A single tryptophan sits among the leucines, isoleucines and phenylalanines of this binding site, a largely helical, oily surface edged with charged residues. It belongs to a SprT-like domain-containing protein from Niallia. Facing it is an 89-residue minibinder that presents two helices and the loop between them. Every structure and every effect on binding described here is computed, not measured.

The target: MNDIYDQVLSKIINRVEINTVEKKQVLIFNVFDRSRLKGRTIIKNKSKIISKNDLVRILKLLHDDYHDLGMKITIYKNKLQVIMTWLNVFNSSFEFQILKRILSGKLGGNHRDGIISMYPFNHRFESKKFLTYKCQLYLLFGLLHEIRHAYQRTHKKKKYDMEYIDAGNKGYSSQWCERDANAFAQRFMNNNKEEINKILGITDIDWDCLWGRFTIYY

The starting binder: KKRKRDDDDDDDDDDEEVKKLEKKLKKIRAKLKSRNAKLKKEFEKILEKYGGDLPEDKVDKIVKKIKKQEKLRNEFFKIADKAIEIELK

The predicted pose of the binder on its target:
């Protein structure tokens, strides 16, 4: 986008008497705003399932290759927050299928071009025993899964884009990318279990992660 | 050394046209704000009634209303683009 265009647009918006908060909303045309992240990850932790401090501490365990991905991570509290975000941004008609999946409870998170959104209110559990820990562990796994997609986009772009095209269908390319992301999140969770438990205050159970499912021992 | 330009007359007409466009933008912005407030209340009511498990027809209803609001925002920026083109002359 042209810097002169943005300057003139801001000038016109000021003359239309739009306050500072509304100016930010009008200047952001879609939920997945092209962020000027410039190697720094931004976390908007609207859900309190894991505190922002604990998230930062856990994410610091990531390999150095993840530090300059320039991610924007939003962890939504509820469907209303998602809806109000979509009311205030410009979207394409294709992206409204994603909104349908979020509202229908069929999507727990997604990544596009370094923008990661988590919808932990859509995570489902077979029982409510140890629900607080499950919410935290499932959120962390899902977040790591989407972070791996940002890594794939940045560091494995040729394979990511090539296998999507070469397979001739979405199912083939998605299977590779999803298996890699699940394997990464599983390895991270299991390899860092002791530190994750320490940070989250998990003291009265043990757990193993397999493909985003958790076996809990008590 | 060029002291007088056709731009002087064009500038006056351009200022009047930008002023007209800004009046339209103000009206659309007010409509967007009013509809957002109304929609927020409607969506809160729907979400409260159905909890976390929205029926498909309510999901479709919410998406449809969000799409309608996007169309109004698109109109806003189409008019803004016209005003920007005049200012960039």
């Amino acid at each position: 986008m042209n810097d002169i265009y943005d300057q003139v647009l801001s000038k016109i918006i000021n003359r239309v008497e739009i306050n500072t908060v509304e100016k930010k909303q009008v200047l952001i045309f879609n939920v997945f705003d092209r962020s000027r992240l410039k190697g720094r990850t931004i976390i908007k932790n609207k859900s309190k399932i894991i505190s922002k401090n604990d998230l930062v501490r856990i994410l610091k365990l990531l390999h150095d290759d993840y530090h300059d991905l320039g991610m924007k991570i939003t962890i939504y509290k509820n469907k209303l927050q998602v809806i109000m975000t979509w009311l205030n941004v410009f979207n394409s008609s294709f992206e409204f299928q994603i909104l349908k999946r979020i509202l229908s409870g069929k999507l727990g998170g997604n990544h596009r071009d370094g923008i990661i959104s988590m919808y932990p209110f859509n995570h489902r559990f077979e029982s409510k025993k140890f629900l607080t820990y499950k919410c935290q562990l499932y959120l962390l796994f899902g977040l790591l899964h989407e972070i791996r997609h940002a890594y794939q986009r940045t560091h494995k772009k040729k394979k990511y884009d090539m296998e999507y095209i070469d397979a001739g269908n979405k199912g083939y390319s998605s299977q590779w990318c999803e298996r890699d992301a699940n394997a990464f999140a599983q390895r991270f969770m299991n390899n860092n279990k002791e530190e994750i438990n320490k940070i989250l205050g998990i003291t009265d159970i043990d757990w193993d992660c397999l493909w985003g499912r958790f076996t809990i021992y008590y | 050394k060029k002291r007088k330009r056709d731009d002087d007359d064009d500038d006056d007409d351009d200022d009047e046209e930008v002023k007209k466009l800004e009046k339209k933008l103000k009206k659309i912005r007010a409509k967007l704000k009013s509809r957002n407030a109304k929609l927020k209340k409607e969506f809160e009511k729907i979400l409260e009634k159905y909890g976390g498990d929205l029926p498909e027809d309510k999901v479709d209803k919410i998406v449809k209303k969000i799409k309608k609001q996007e169309k109004l925002r698109n109109e806003f920026f189409k008019i803004a683009d016209k005003a920007i083109e005049i200012e960039l002359k």

Each variant makes its swaps in the parent, the best binder so far, and is compared with it.

What do K33Y and E44A do in the binder's first helix? The calculation disfavors them. Tyr33, like the lysine before it, only grazes the target, while Ala44 still touches the target's Leu80. Elsewhere, the binder's Glu70 and Phe77 lose the target's Phe90 and Val26, respectively. Neither swap can be blamed individually.

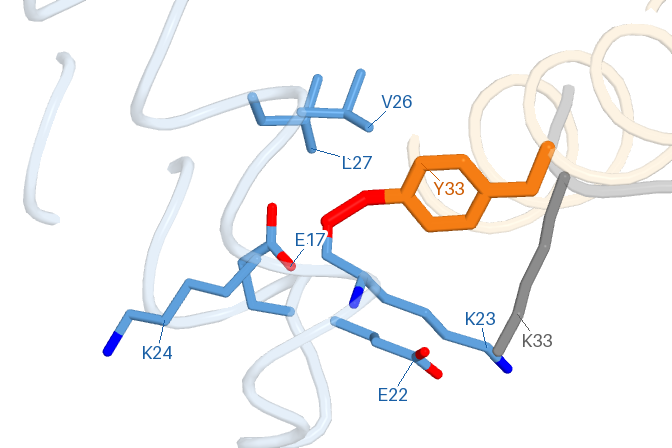
K33Y near the target's Glu22 and Leu27, with the old side chain in gray, the new one in orange and target residues in blue. Here and below, any dashes link polar atoms that lie close in one sampled model; the text follows the consensus of the predictions, so the two can differ.

How about D53H in the loop, with E87D in the second helix? Predicted binding is essentially unchanged. His53 gives up the aspartate's salt bridge to the target's Arg124. The shortened Asp87 leaves the target's Val8, Lys11 and Arg15 for a backbone hydrogen bond with its Lys23. These salt bridges seem dispensable, or else the new contact offsets them.

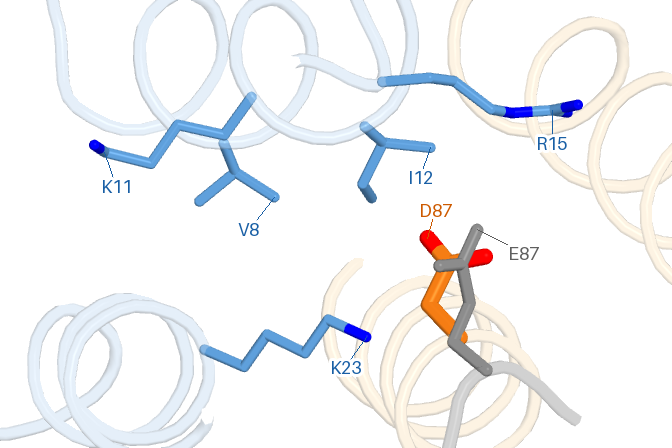
E87D with the target's Val8, Lys11, Arg15 and Lys23.

What happens when E22Q and E44K replace two acidic residues? The variant ties with the parent in silico. Neutral Gln22 loses the salt bridge to the target's Arg15 and finds no lasting partner. Lys44 rests on the target's Leu80 as the glutamate did, suggesting that charge matters little there.

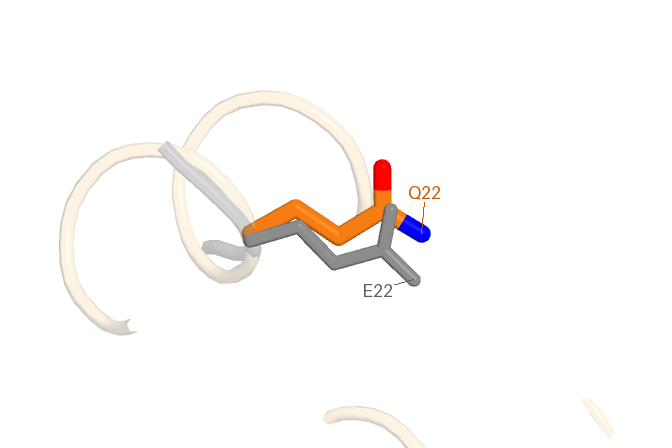
E22Q, with the old binder laid onto the new pose and no target residue near enough to draw.

And N36G with L39E, midway along the first helix? The modelled interface holds level. Gly36 has no side chain to keep the hydrogen bond to the target's Asn88, and Glu39 merely brushes the target's Leu87, where leucine had nestled. The binder's Ile66 gains the target's Ile83 and Leu99, which may compensate.

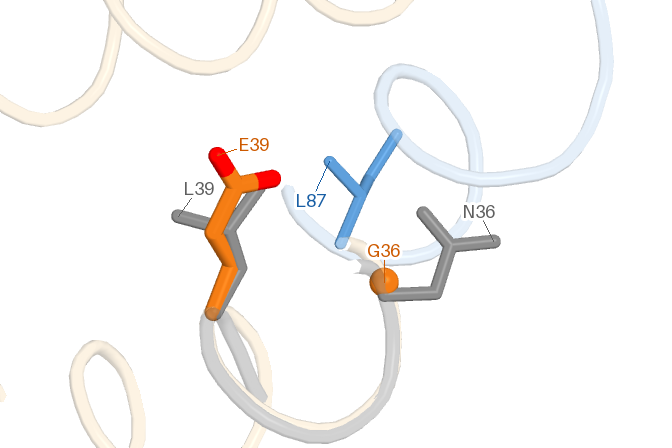
N36G and L39E beside the target's Leu87, with the old binder laid onto the new pose.

What if E22Q is paired with E70Q? The variant outperforms the parent in silico and replaces it. Gln22 trades the target's Arg15 for its Ile12 and Ile13, hydrogen-bonding to the Ile12 backbone. Gln70 leaves the target's Phe90, Asn91 and Phe96 to bond with the backbone of Trp86, the site's tryptophan, and Val89. Unlike glutamate, an amide can donate hydrogen bonds to backbone carbonyls. Since E22Q brought no gain alongside E44K, E70Q or the combination is the likelier cause.

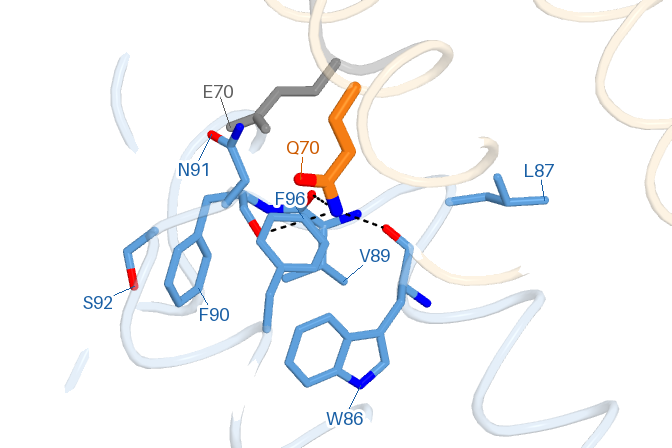
E70Q among the target's Trp86, Val89, Phe90, Asn91 and Phe96.

How do L25F and L88F, each a leucine turned phenylalanine, fare? Predicted binding is weaker. Phe25 shifts from the target's Leu9 to its Ile12, which the binder's Gln22 no longer holds. Phe88 loses the leucine's contact with the target's Lys23. The ring at 25 may crowd out the glutamine, though either swap could be responsible.

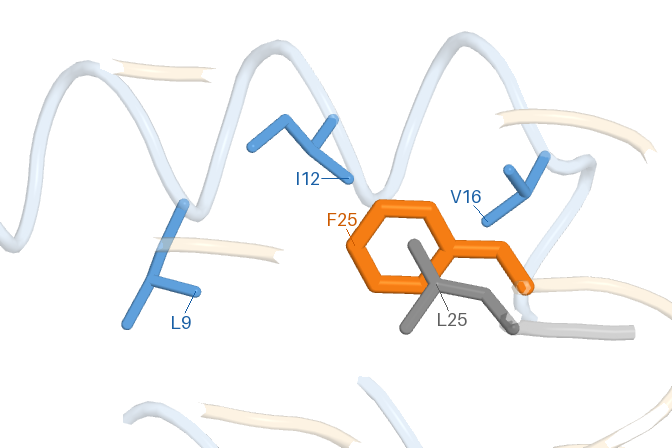
L25F with the target's Leu9, Ile12 and Val16.

What comes of R29M with E44D? The modelled interface deteriorates. Met29 keeps the arginine's contacts with the target's Tyr5 and Leu9 but cannot form its salt bridge with the target's Asp6. Asp44 still reaches the target's Leu80, with less hydrocarbon to offer. Either the missing polar partner or the shorter side chain could explain the decline.

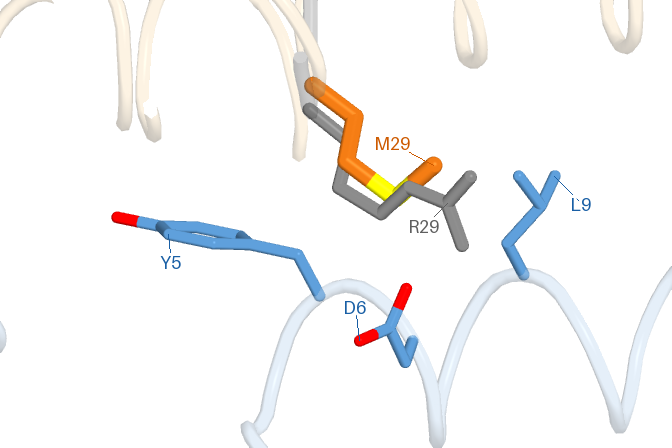
R29M facing the target's Tyr5, Asp6 and Leu9.

Do L32V and D53Y change the prediction? Not appreciably. The smaller Val32 stays against the target's Tyr5. Tyr53, like histidine earlier, drops the salt bridge to the target's Arg124 and makes no stable contact, another sign that this bridge is optional.

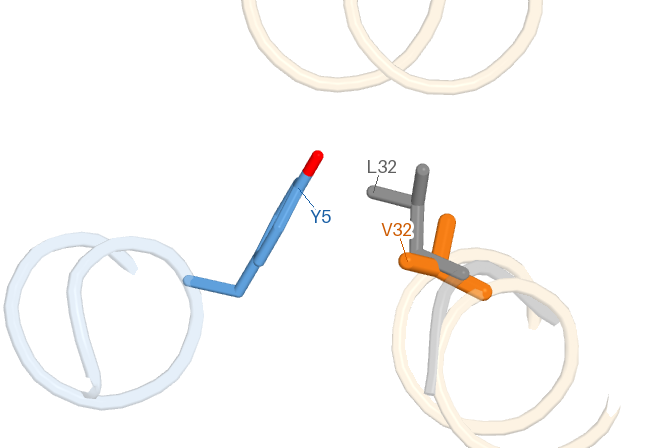
L32V beside the target's Tyr5.

What about E44D together with F76V? The pair is predicted to impair binding. The binder's Phe76 lay against the target's Tyr5 and Val8; valine loses them, and Asp44 now hardly reaches the target's Leu80. The pose shifts, and the binder's Gln22 leaves the target's Ile12 and Ile13. Losing a broad ring plausibly loosens the fit, but E44D appeared in another losing variant and is also suspect.

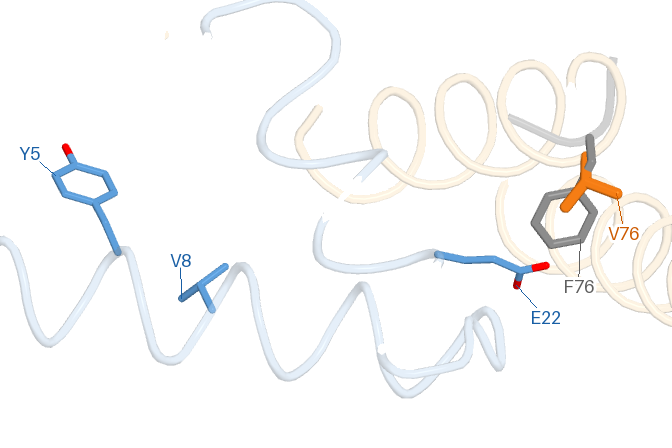
F76V with the target's Tyr5, Val8 and Glu22.

Where do L39N and L47K lead? Predicted binding is far weaker, and the binder can no longer be placed with confidence. In the parent, Leu39 meets the target's Leu87, while Leu47 lies along its Lys79 and Leu80. The new contacts cannot be read reliably. Because position 39 tolerated glutamate, suspicion falls on Lys47, a positive charge in a greasy spot beside a target lysine.

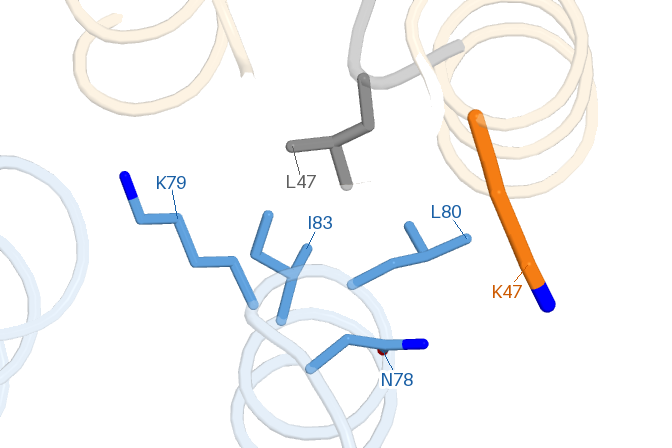
L47K with the target's Asn78, Lys79, Leu80 and Ile83.

How does the calculation treat K40E and I84L? It rates the variant about even with the parent. Glu40 touches the target's Met84 just as lysine did, presumably through its carbon stem. Leu84 keeps the target's Ile18 but loses its Ile12 and Lys23. Both positions seem to allow some latitude.

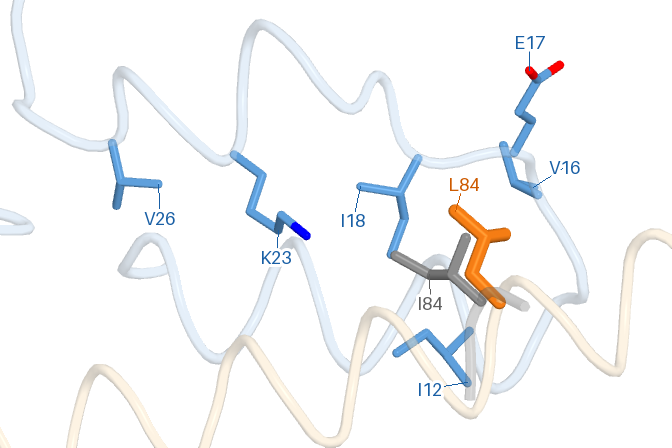
I84L among the target's Ile12, Ile18 and Lys23.

What is the effect of Q70I and D81N in the second helix? The modelled interface neither improves nor deteriorates. Ile70 exchanges the glutamine's backbone hydrogen bonds for nonpolar contact with the target's Trp86 and Phe96, while Asn81 stays on the target's Leu27. Glutamine and isoleucine are both uncharged, so shedding the glutamate's charge may matter more here than any particular hydrogen bond.

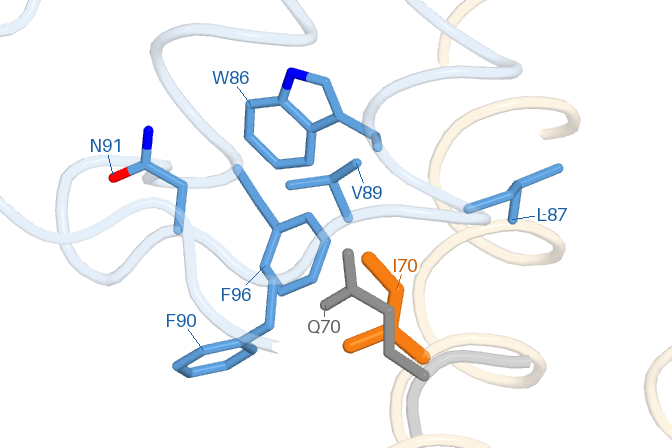
Q70I with the target's Trp86, Val89 and Phe96.

And D60R with I62Q, early in that same helix? The variant underperforms badly in silico. The binder's Asp60 formed a salt bridge with the target's Lys100, and Ile62 fitted against the target's Ile83 and Leu103. Neither replacement holds a contact, and the binder's Ile66 loses the target's Phe96. Like-charge repulsion and a polar amide in an oily patch are both plausible causes, and this variant cannot separate them.

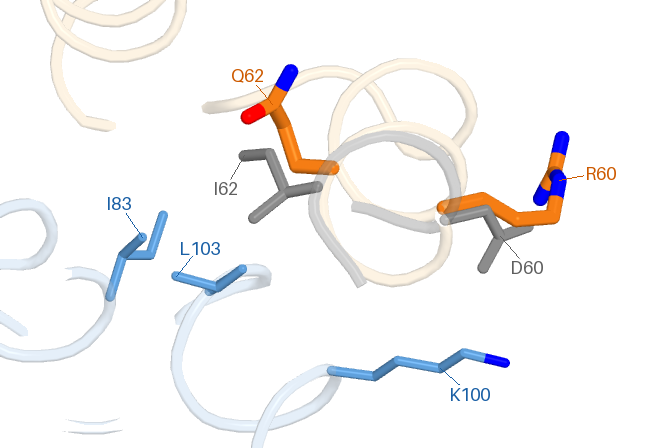
I62Q and D60R with the target's Ile83, Lys100 and Leu103.

What do the acid-for-acid swaps D15E and E85D bring? Predicted binding stays about where it was. The longer Glu15 preserves the salt bridge with the target's Arg15, whereas the shorter Asp85 loses its bridge to the target's Lys23, apparently at little cost.

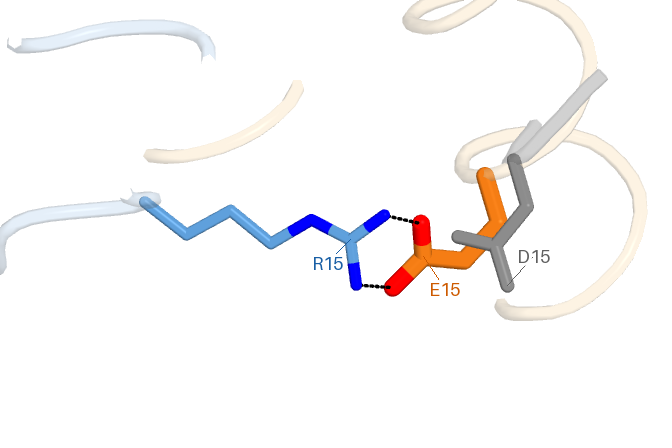
D15E beside the target's Arg15.

What happens with Q22N and L47K? The calculation strongly disfavors them. Asn22, one carbon shorter, loses the target's Ile12 and Ile13. Lys47 keeps the target's Leu80 but not its Lys79, the pose shifts, and the binder's Gly52 moves its backbone hydrogen bond from the target's Lys79 to Asn78. L47K has now accompanied two large declines, which implicates it without clearing Q22N.

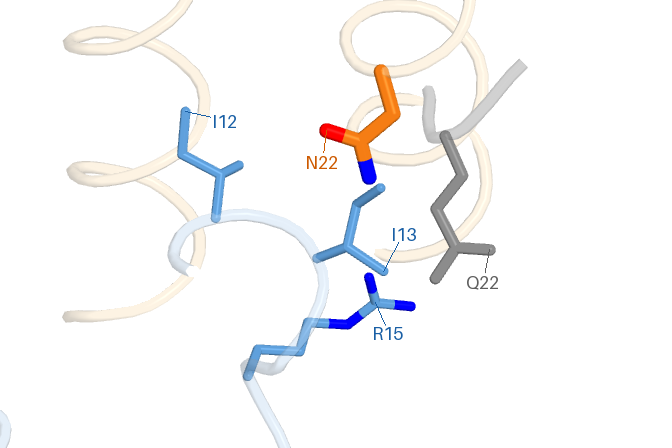
Q22N with the target's Ile12, Ile13 and Arg15.

How does D15E fare alongside R29N? The variant matches the parent in silico. Glu15 again pairs with the target's Arg15. Asn29 loses the target's Tyr5 but keeps its Leu9, and replaces the salt bridge to its Asp6 with a hydrogen bond. Set beside the methionine variant, this hints that a polar partner for that aspartate is enough, although the accompanying swaps differ.

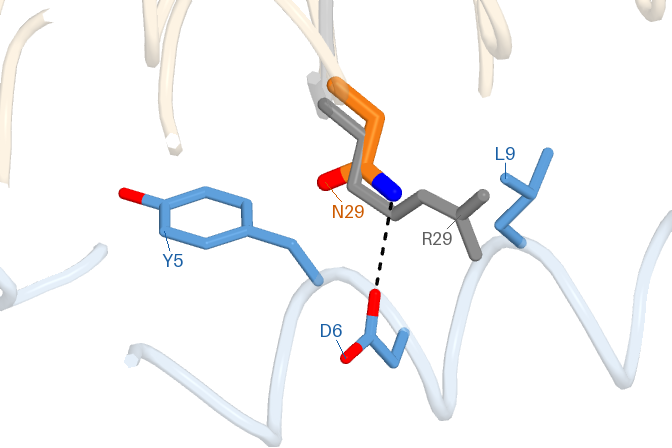
R29N facing the target's Tyr5, Asp6 and Leu9.

What about K26I and Q69Y, one in each helix? The modelled interface improves, and this variant becomes the parent. The partners stay the same: the target's Leu9 and Ile13 for Ile26, and its Leu87 for Tyr69. All are hydrophobic, so a branched hydrocarbon and an aromatic ring plausibly suit them better than lysine and glutamine. The binder's Arg29 and Asp53 also gain salt bridges to the target's Asp3 and Lys79, respectively. The credit belongs to the pair.

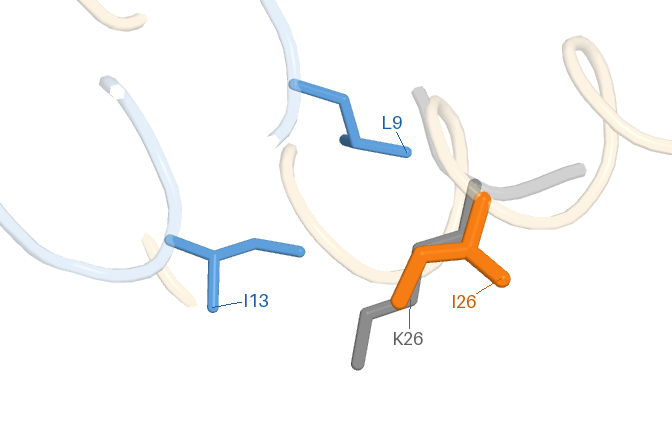
K26I against the target's Leu9 and Ile13.

What do V18F and N74K do? They leave predicted binding much the same. Phe18 reaches the target's Ile12 and Arg15, where valine had no lasting contact, and Lys74 skims the target's Phe90 as asparagine did. Meanwhile the binder's Ile66 loses the target's Ile83, and its Arg73 loses the target's Phe90, perhaps cancelling any gain.

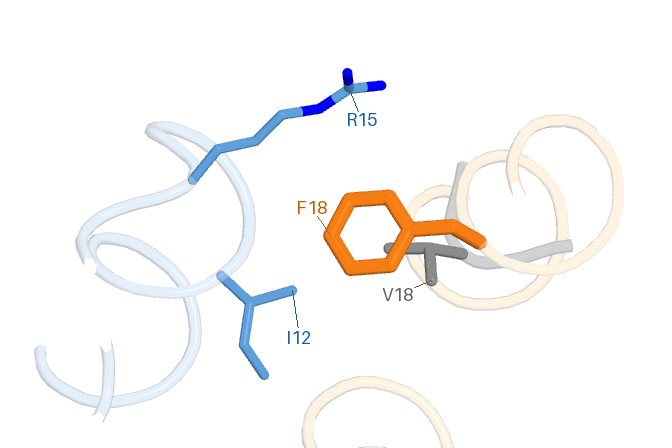
V18F with the target's Ile12 and Arg15.

The best design overall carries E22Q, E70Q, K26I and Q69Y. Its interface is confidently modelled, and its predicted binding is far stronger than the starting binder's.

Its sequence: KKRKRDDDDDDDDDDEEVKKLQKKLIKIRAKLKSRNAKLKKEFEKILEKYGGDLPEDKVDKIVKKIKKYQKLRNEFFKIADKAIEIELK

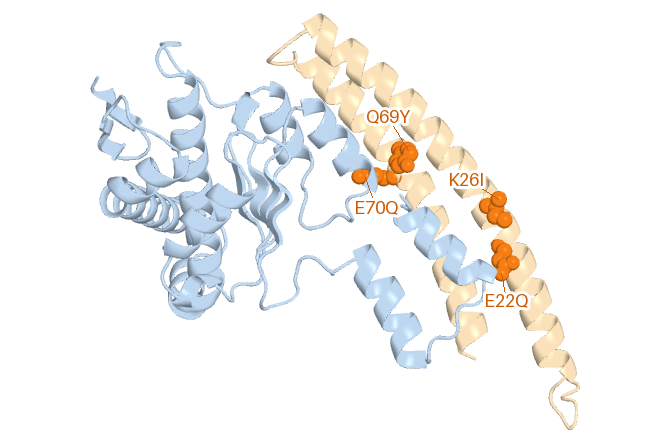
The final complex, with the target in pale blue, the binder in pale orange and side chains that differ from the start as orange spheres.

So what does this target want? The predictions favor nonpolar cover over two patches. Around the target's Leu80, Ile83, Leu87, Phe96 and Leu103, the binder supplies Leu47, Ile62 and Tyr69, along with the untested Phe43, Val63 and Ile66. On the target's first helix, Tyr5, Val8, Leu9, Ile12 and Ile13 are met by the binder's Leu25, Ile26 and Phe76.

Among the binder's other positions, the calculation favors glutamine at 22, an uncharged residue at 70, a hydrogen-bond donor at 29 and a long side chain of either charge at 44. Asp60, opposite the target's Lys100, looks worth keeping, while the salt bridges from binder positions 53, 85 and 87 appear negotiable.

The predictions argue most strongly against lysine at binder position 47 and against combining arginine at 60 with glutamine at 62. They also discourage shortening 44 or 76 and enlarging 25 or 88. Because the swaps came in pairs, each preference for a single position remains an inference.